Substitutions in a nanobody against a DUF721 protein

The target is a DUF721 domain-containing protein from Candidatus Amoebophilus: MYHREPTAINQLVKKLIEQSPHRHKLEEASIIDAWYRIMPTIVKRRTEQIYVRQNKVFVKLNSAPLRQELQNTKHQILKMLQPYVIDYTIVDILFTV

The starting nanobody, numbered sequentially along its chain: EVQLVESGGGLVQTGGSLRLSCTASGSISIFNLMGWYRQVPGTQYELVAGIISPDDIDYEDSVKGRFTISRDNAKNTLYLQMNSLKPEDTGMYYCAGFNLRTMRSSWGQGTQVTVSS

Predicted complex (target, then binder):
Amino acid sequence: MYHREPTAINQLVKKLIEQSPHRHKLEEASIIDAWYRIMPTIVKRRTEQIYVRQNKVFVKLNSAPLRQELQNTKHQILKMLQPYVIDYTIVDILFTV
Amino acid sequence: EVQLVESGGGLVQTGGSLRLSCTASGSISIFNLMGWYRQVPGTQYELVAGIISPDDIDYEDSVKGRFTISRDNAKNTLYLQMNSLKPEDTGMYYCAGFNLRTMRSSWGQGTQVTVSS
């Protein structure tokens, strides 16, 4: 299982996102997709719920040890997610059980 | 940095057992998460079993009750006990360790498991 470098959103997808009246929802969906693309499989399987609200990512996990480890690493996770959005700042990520 | 090496693969008949070992060149305690993955050539990797802690283990549905993952930090070794093997279990098995603090992974080179009819 490799960390993938973020694939740049192709020019067509970028234009559609920038011109959409629902741009924020498209950017939020891209963040959720990025989570499932960059995380190890066991983290994905333990992800019970993920959503974006007010520029924050909320991740509910069904493993307290995993939540603690991800919480301790949240700044690296934010850095890895940011390239998957164009004009959207992810201000925080919160891990719950 | 920490290298992982799998062993214990081989050819076995349906219904047989194998024990895979994954030995680390350094301390496996740097890995917050470890697992066994398998692949048939030309397909995607499939998580077989993952271990977050001794009481927090995740098994692929098709191996539940037949496979057991365990981790011995003192011996720097991850194990997979594989019982009641089926031809569908045939594949290359990889040990992987993930350091969630750095978001970096280490993978072994793999060990072949072949289950004959």
């Amino acid at each position: 299982m490799y960390h993938r470098e973020p694939t740049a959103i192709n020019q067509l997808v970028k234009k559609l996102i920038e011109q959409s009246p629902h741009r924020h929802k498209l950017e939020e969906a891209s963040i959720i997709d990025a989570w499932y693309r960059i995380m190890p499989t066991i983290v994905k399987r333990r992800t019970e719920q993920i959503y974006v609200r007010q520029n924050k990512v909320f991740v509910k996990l069904n493993s307290a040890p995993l939540r603690q480890e991800l919480q301790n690493t949240k700044h690296q996770i934010l850095k890895m997610l940011q390239p998957y959005v164009i004009d959207y700042t992810i201000v925080d990520i919160l891990f719950t059980v | 940095e920490v290298q992982l090496v799998e062993s214990g693969g081989g050819l076995v008949q349906t219904g047989g057992s194998l024990r895979l070992s994954c030995t680390a060149s350094g301390s496996i305690s740097i890995f917050n998460l470890m697992g066994w993955y398998r692949q048939v050539p030309g397909t995607q990797y499939e998580l077989v079993a993952g271990i977050i802690s001794p009481d927090d283990i995740d098994y692929e549905d098709s191996v539940k009750g037949r496979f057991t993952i365990s981790r011995d930090n003192a011996k720097n070794t991850l194990y997979l006990q594989m019982n009641s093997l089926k031809p569908e279990d045939t594949g290359m098995y990889y040990c992987a360790g993930f350091n969630l603090r750095t978001m970096r992974s280490s993978w072994g080179q793999g060990t072949q498991v072949t289950v004959s009819s």

All structures and binding changes here are computed predictions, not measurements.

Trial 1 makes N32F in CDR1 and L100F in CDR3. The binder's N32 hydrogen-bonds to target E69, while its L100 only grazes target L66, E69 and T73. Swap in both phenylalanines and the nanobody ends up a stronger predicted binder, becoming the working design. F32 gives up the hydrogen bond but lies against target P65, L66 and E69, and F100 settles onto V43, L66, E69, L70 and T73. The rings probably cover this largely hydrophobic surface more fully, though their shares of the gain are not separated.

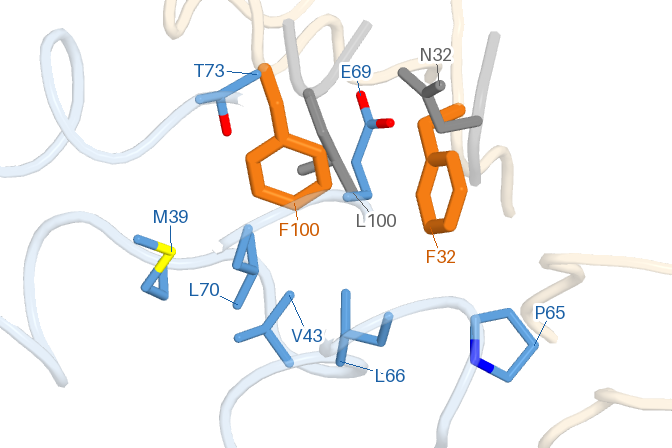
L100F and N32F near target L66, E69 and L70, with old side chains gray, new ones orange and target residues blue. The close-ups each come from a single predicted structure, whose polar contacts are dashed; the text goes by what most predictions agree on, which may be fewer bonds.

Trial 2 combines D56S in CDR2 with F98I in CDR3. D56 forms a salt bridge with target R46 and a hydrogen bond to S63, and F98 rests on target P40. The binder bearing this pair is predicted to stick far less well than the working design. No reliable pose emerges, so either the lost charge or the lost ring could be responsible.

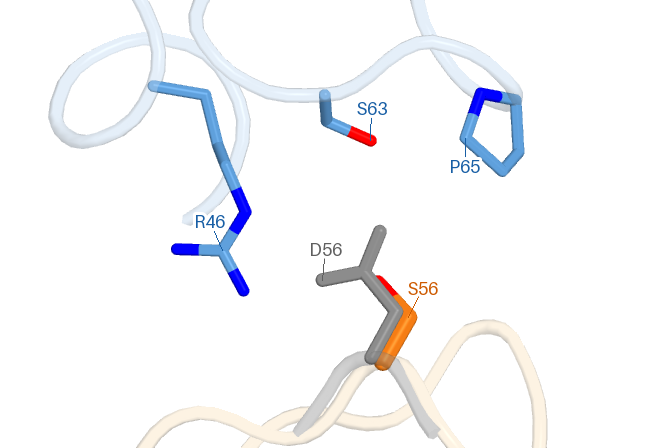
D56S near target R46 and S63, with the variant overlaid on the earlier pose.

Trial 3 makes L33R, D58N, F100L and M103L. L33 skims target P40, I42 and V43, D58 pairs with target R45, F100 covers the patch around L66, and M103 contacts target M39, Q76, I77 and M80. If these are introduced, the predicted verdict is severe impairment, with no trustworthy placement. Putting charge beside nonpolar residues, neutralizing an acid and shrinking a ring are all plausible costs.

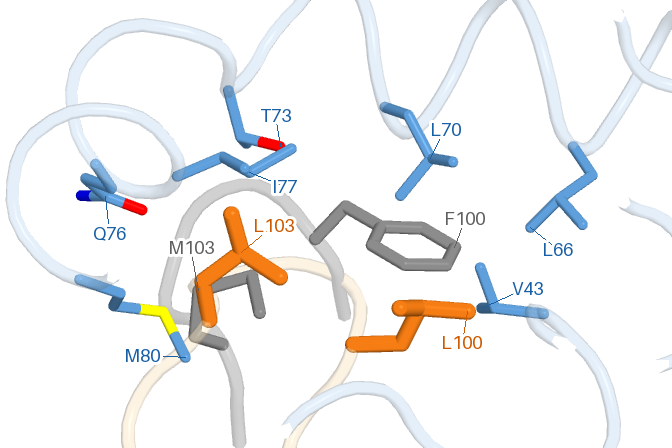
F100L and M103L near target L66, L70, I77 and M80.

Trial 4 brings G50N, I52L and Y59F to CDR2, along with F98I. G50 brushes target I42, I52 packs against it, Y59 just reaches target R45, and F98 sits on P40. With these included, the binder is expected to fall far short of the working design. Its pose is too uncertain to assign blame, although asparagine may crowd a spot where glycine has no side chain.

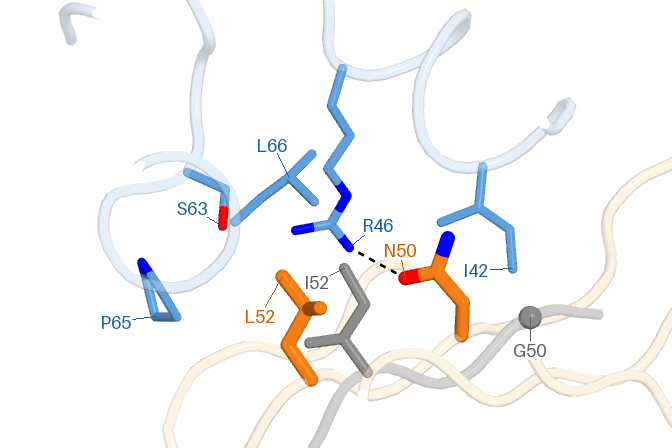
I52L and G50N near target I42, R46 and L66.

Trial 5 makes D58W alone, replacing the CDR2 aspartate that pairs with target R45. Swap it in and the nanobody ends up a much weaker predicted binder, without a dependable pose. Tryptophan removes the negative charge and adds considerable bulk, and either could be unwelcome beside the target's arginines.

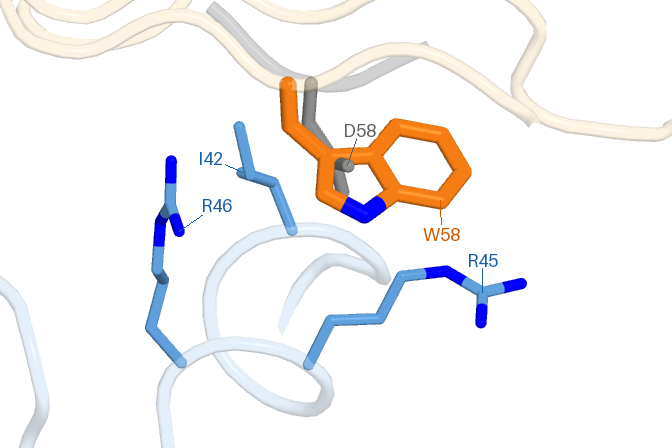
D58W near target I42, R45 and R46.

Trial 6 makes F32V and I51L. F32 lies on target P65, L66 and E69, while I51 hardly reaches I42. The binder bearing both is modelled to stick about as well as the working design, which stays unchanged. V32 keeps only E69, and F100 loses V43 and L66, but the binder's L33 picks up L66 and its I52 gains R46 and P65. Neighbors seem able to compensate for a smaller hydrophobic residue at 32.

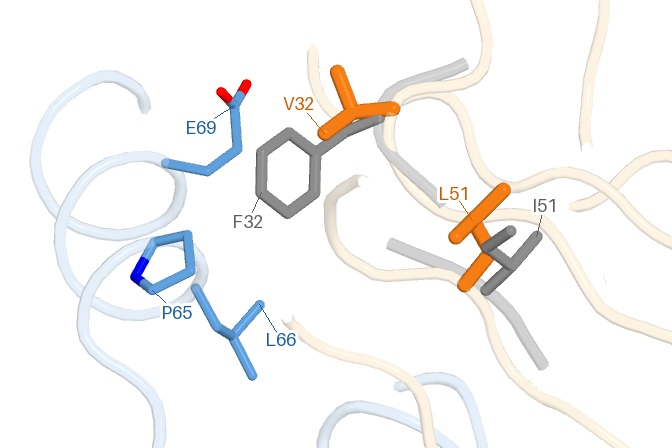
F32V and I51L, with target P65, L66 and E69.

Trial 7 isolates I52L, at a CDR2 residue packed against target I42. If it is introduced, the predicted verdict is impairment. L52 keeps I42 and even adds L66, so the contacts do not explain the decline. Perhaps isoleucine's branching close to the backbone suits this loop better.

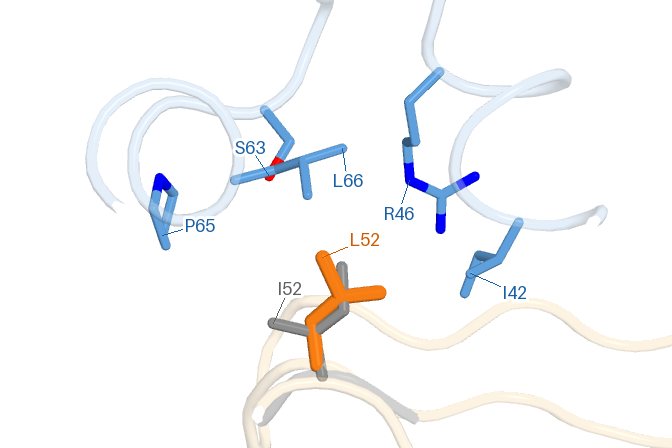
I52L near target I42, P65 and L66.

Trial 8 makes F100L by itself, removing the ring that spans target V43, L66, E69, L70 and T73. As long as this substitution is present, the binder is predicted to underperform the working design badly. L100 holds only E69, and a new contact between binder R101 and target T73 does not make up for it. Leucine appears too small to fill this patch, which suggests that F100 matters to the gain in trial 1.

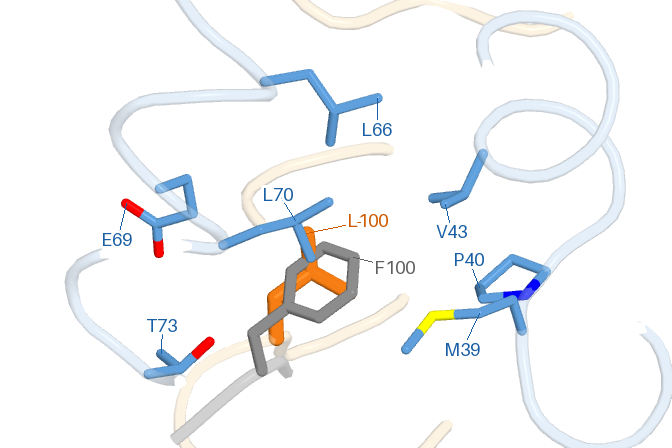
F100L near target V43, L66, E69, L70 and T73.

Trial 9 makes M34R, D56G, D58S and F98Y. M34 grazes target I42, D56 and D58 pair with target R46 and R45 respectively, and F98 contacts P40. Swap these in and predicted binding ends up far weaker, with no convincing arrangement of the complex. Removing both acids that face the arginines is a likely cause, though the other substitutions may contribute.

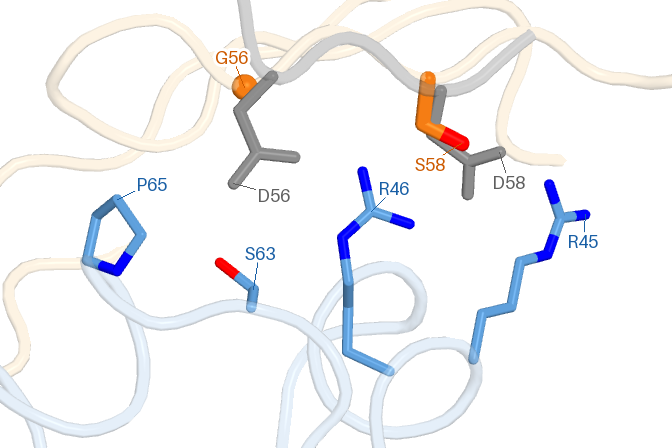
D58S and D56G near target R45, R46 and S63, superposed on the earlier pose.

Trial 10 makes F32S, I52M, F98L and F100Y. The original residues all provide packing: F32 and F100 around target L66, I52 on I42, and F98 on P40. The binder bearing this set is expected to stick much worse than the working design. It cannot be placed with confidence, and with so much packing altered together, the effect of tyrosine at 100 remains unknown.

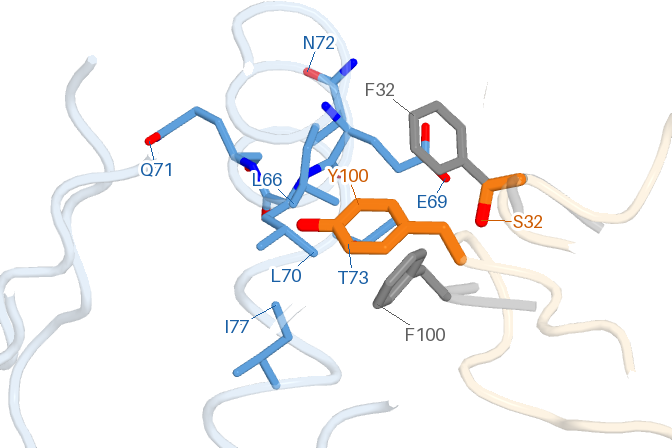
F100Y and F32S near target L66, E69 and L70, shown on the earlier design's pose.

Trial 11 makes M34W, I51D, F98W and R101L. M34 and I51 lightly touch target I42, F98 rests on P40, and R101 skims target T73 and Q76. If all are introduced, predicted binding suffers. W98 keeps P40 and reaches target I38, and I52 gains contacts, but D51 has no steady partner and F32 loses its packing on P65, L66 and E69. The added bulk may shift CDR1, although no single substitution can be blamed.

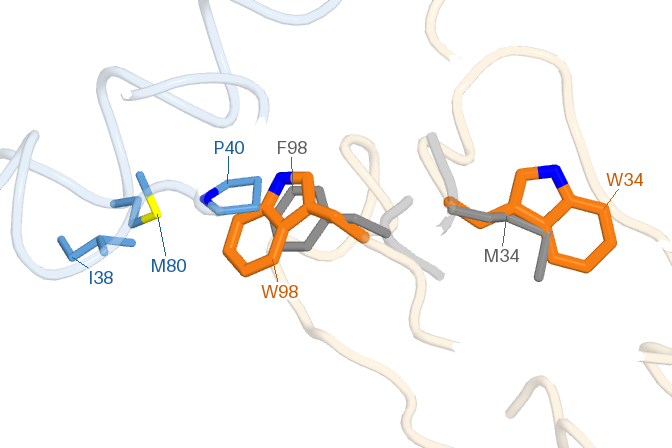
F98W and M34W, with target I38, P40 and M80.

Trial 12 pairs F32S with R101G. F32 covers target P65, L66 and E69, whereas R101 only brushes T73 and Q76. With this pair included, the binder is predicted to trail the working design by a wide margin. S32 hydrogen-bonds to E69 but leaves P65 and L66. Since valine also leaves them at little apparent cost, serine's polarity or a CDR3 loosened by glycine may be the better explanation.

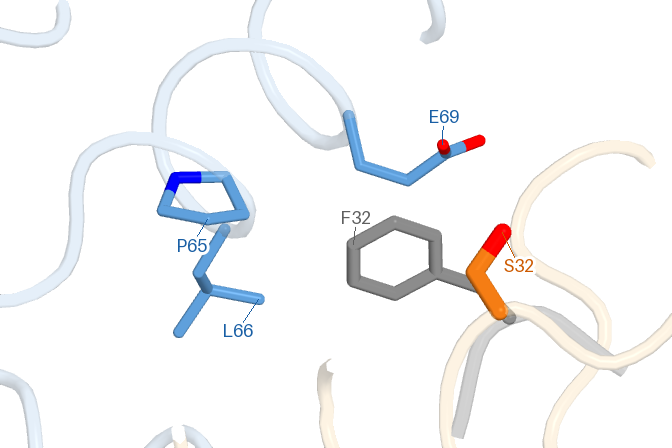
F32S near target P65, L66 and E69.

Trial 13 makes Y59L, at a CDR2 residue that only just meets target R45. Swap it in and the nanobody ends up a stronger predicted binder, so L59 joins the working design. Leucine is just as peripheral as tyrosine, but binder I52 regains a contact with target L66. The benefit is probably indirect, perhaps through how CDR2 sits.

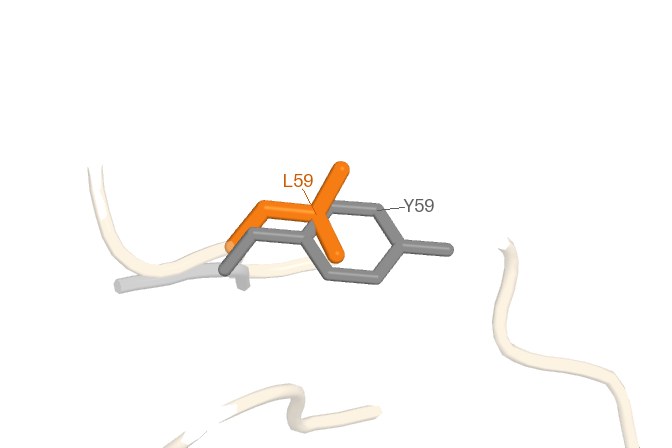
Y59L, with no target residue near enough to be drawn.

Trial 14 makes L33P, I52L, D56T and L59I. L33 packs on target P40 and I42, I52 on I42 and L66, D56 bonds to R46 and S63, and L59 grazes R45. The binder bearing these is modelled to stick far worse than the working design. P33 retains its contacts, but L52 trades L66 for R46, T56 merely leans on R46, and framework L47 loses target I42. The missing salt bridge plausibly adds to the cost already seen for I52L.

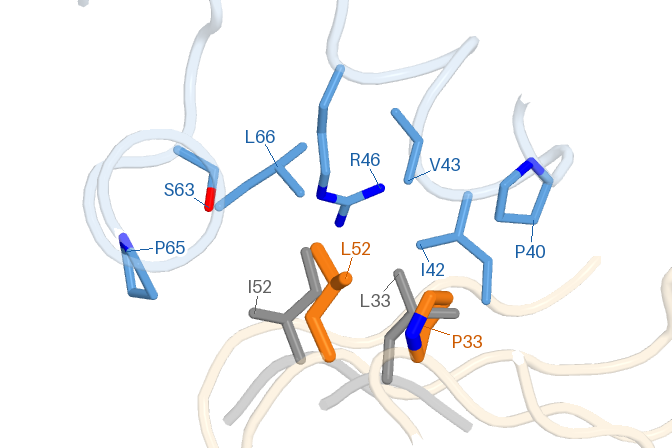
I52L and L33P near target P40, I42, R46 and L66.

Trial 15 makes F98H alone, changing the ring on target P40. If it is introduced, the predicted verdict is a large impairment. H98 still contacts P40, as F100 now does, but binder I52 loses both I42 and L66. In this setting, the smaller, more polar ring may let the nanobody shift away from its CDR2 packing.

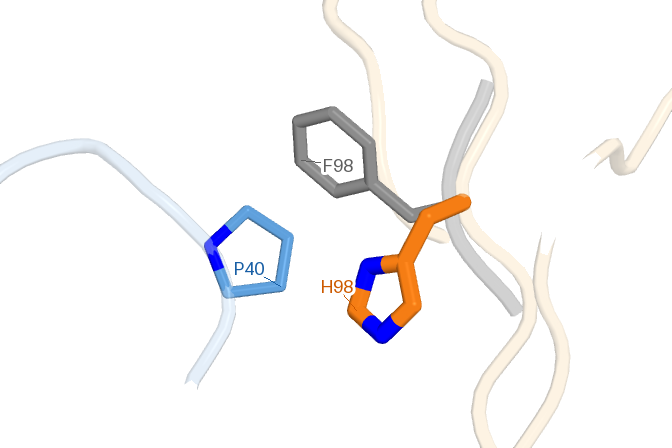
F98H beside target P40.

Trial 16 makes I30R, L33I, I57K and F98H. I30 has no steady target contact, L33 lies on target P40 and I42, I57 hardly touches R46, and F98 rests on P40. With these together, the binder is predicted to outbind the working design, and all are carried forward. R30 stays off the interface, I33 and H98 keep their predecessors' contacts, K57 makes a backbone hydrogen bond to R46, and I52 adds P65. The accompanying substitutions apparently accommodate or outweigh a histidine that is costly alone, but which of them does so is unresolved.

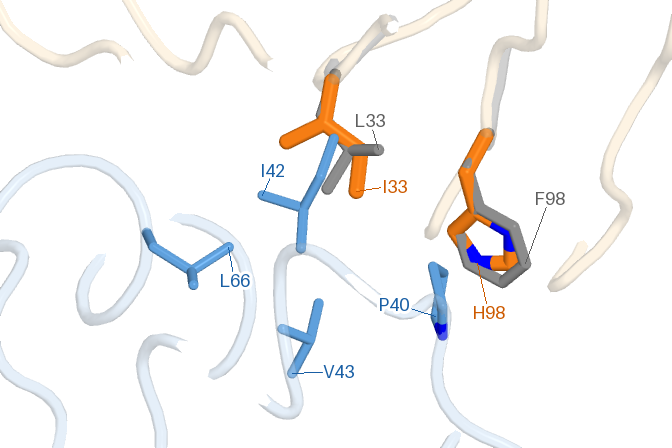
L33I and F98H near target P40, I42 and V43.

Trial 17 makes F32Y and D56L. F32 packs against target P65, L66 and E69, and D56 bonds to R46 and S63. Swap in this pair and the nanobody ends up a much weaker predicted binder, with no credible pose. Leucine can make neither of the aspartate's polar interactions, though tyrosine's hydroxyl could also interfere.

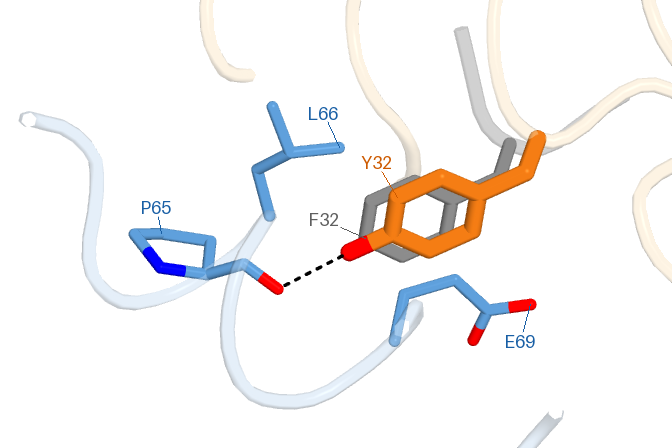
F32Y near target P65, L66 and E69.

The best design comes from trial 16 and carries I30R, N32F, L33I, I57K, Y59L, F98H and L100F. It is predicted to bind far better than the start, with a confidently modelled interface.

Its sequence is: EVQLVESGGGLVQTGGSLRLSCTASGSISRFFIMGWYRQVPGTQYELVAGIISPDDKDLEDSVKGRFTISRDNAKNTLYLQMNSLKPEDTGMYYCAGHNFRTMRSSWGQGTQVTVSS

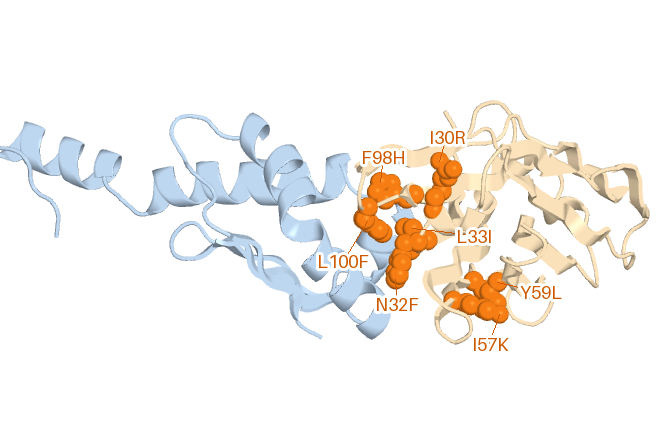
The final complex, with the target pale blue, the binder pale orange and side chains that differ from the start as orange spheres.

For this target, the predictions favor broad hydrophobic packing alongside acidic partners for its arginines. On the binder, position 100 favors phenylalanine over leucine against target V43, L66 and L70, and 52 favors isoleucine over leucine near I42. Position 32 suits a nonpolar residue, with phenylalanine retained and valine apparently tolerated. I33 and L47 cover target I42, M103 lies against M39, I77 and M80, and peripheral position 59 prefers leucine to tyrosine. A ring at 98 meets target P40, but histidine is favored only with its accompanying substitutions.

The predictions also favor keeping binder D56 and D58, both of which pair with target R46 in the final model, D58 having switched from R45. Every variant lacking either acid fares far worse, although only D58W is tested alone. The main things to avoid are removing those charges, shrinking F100 and crowding the interface with several bulky replacements at once.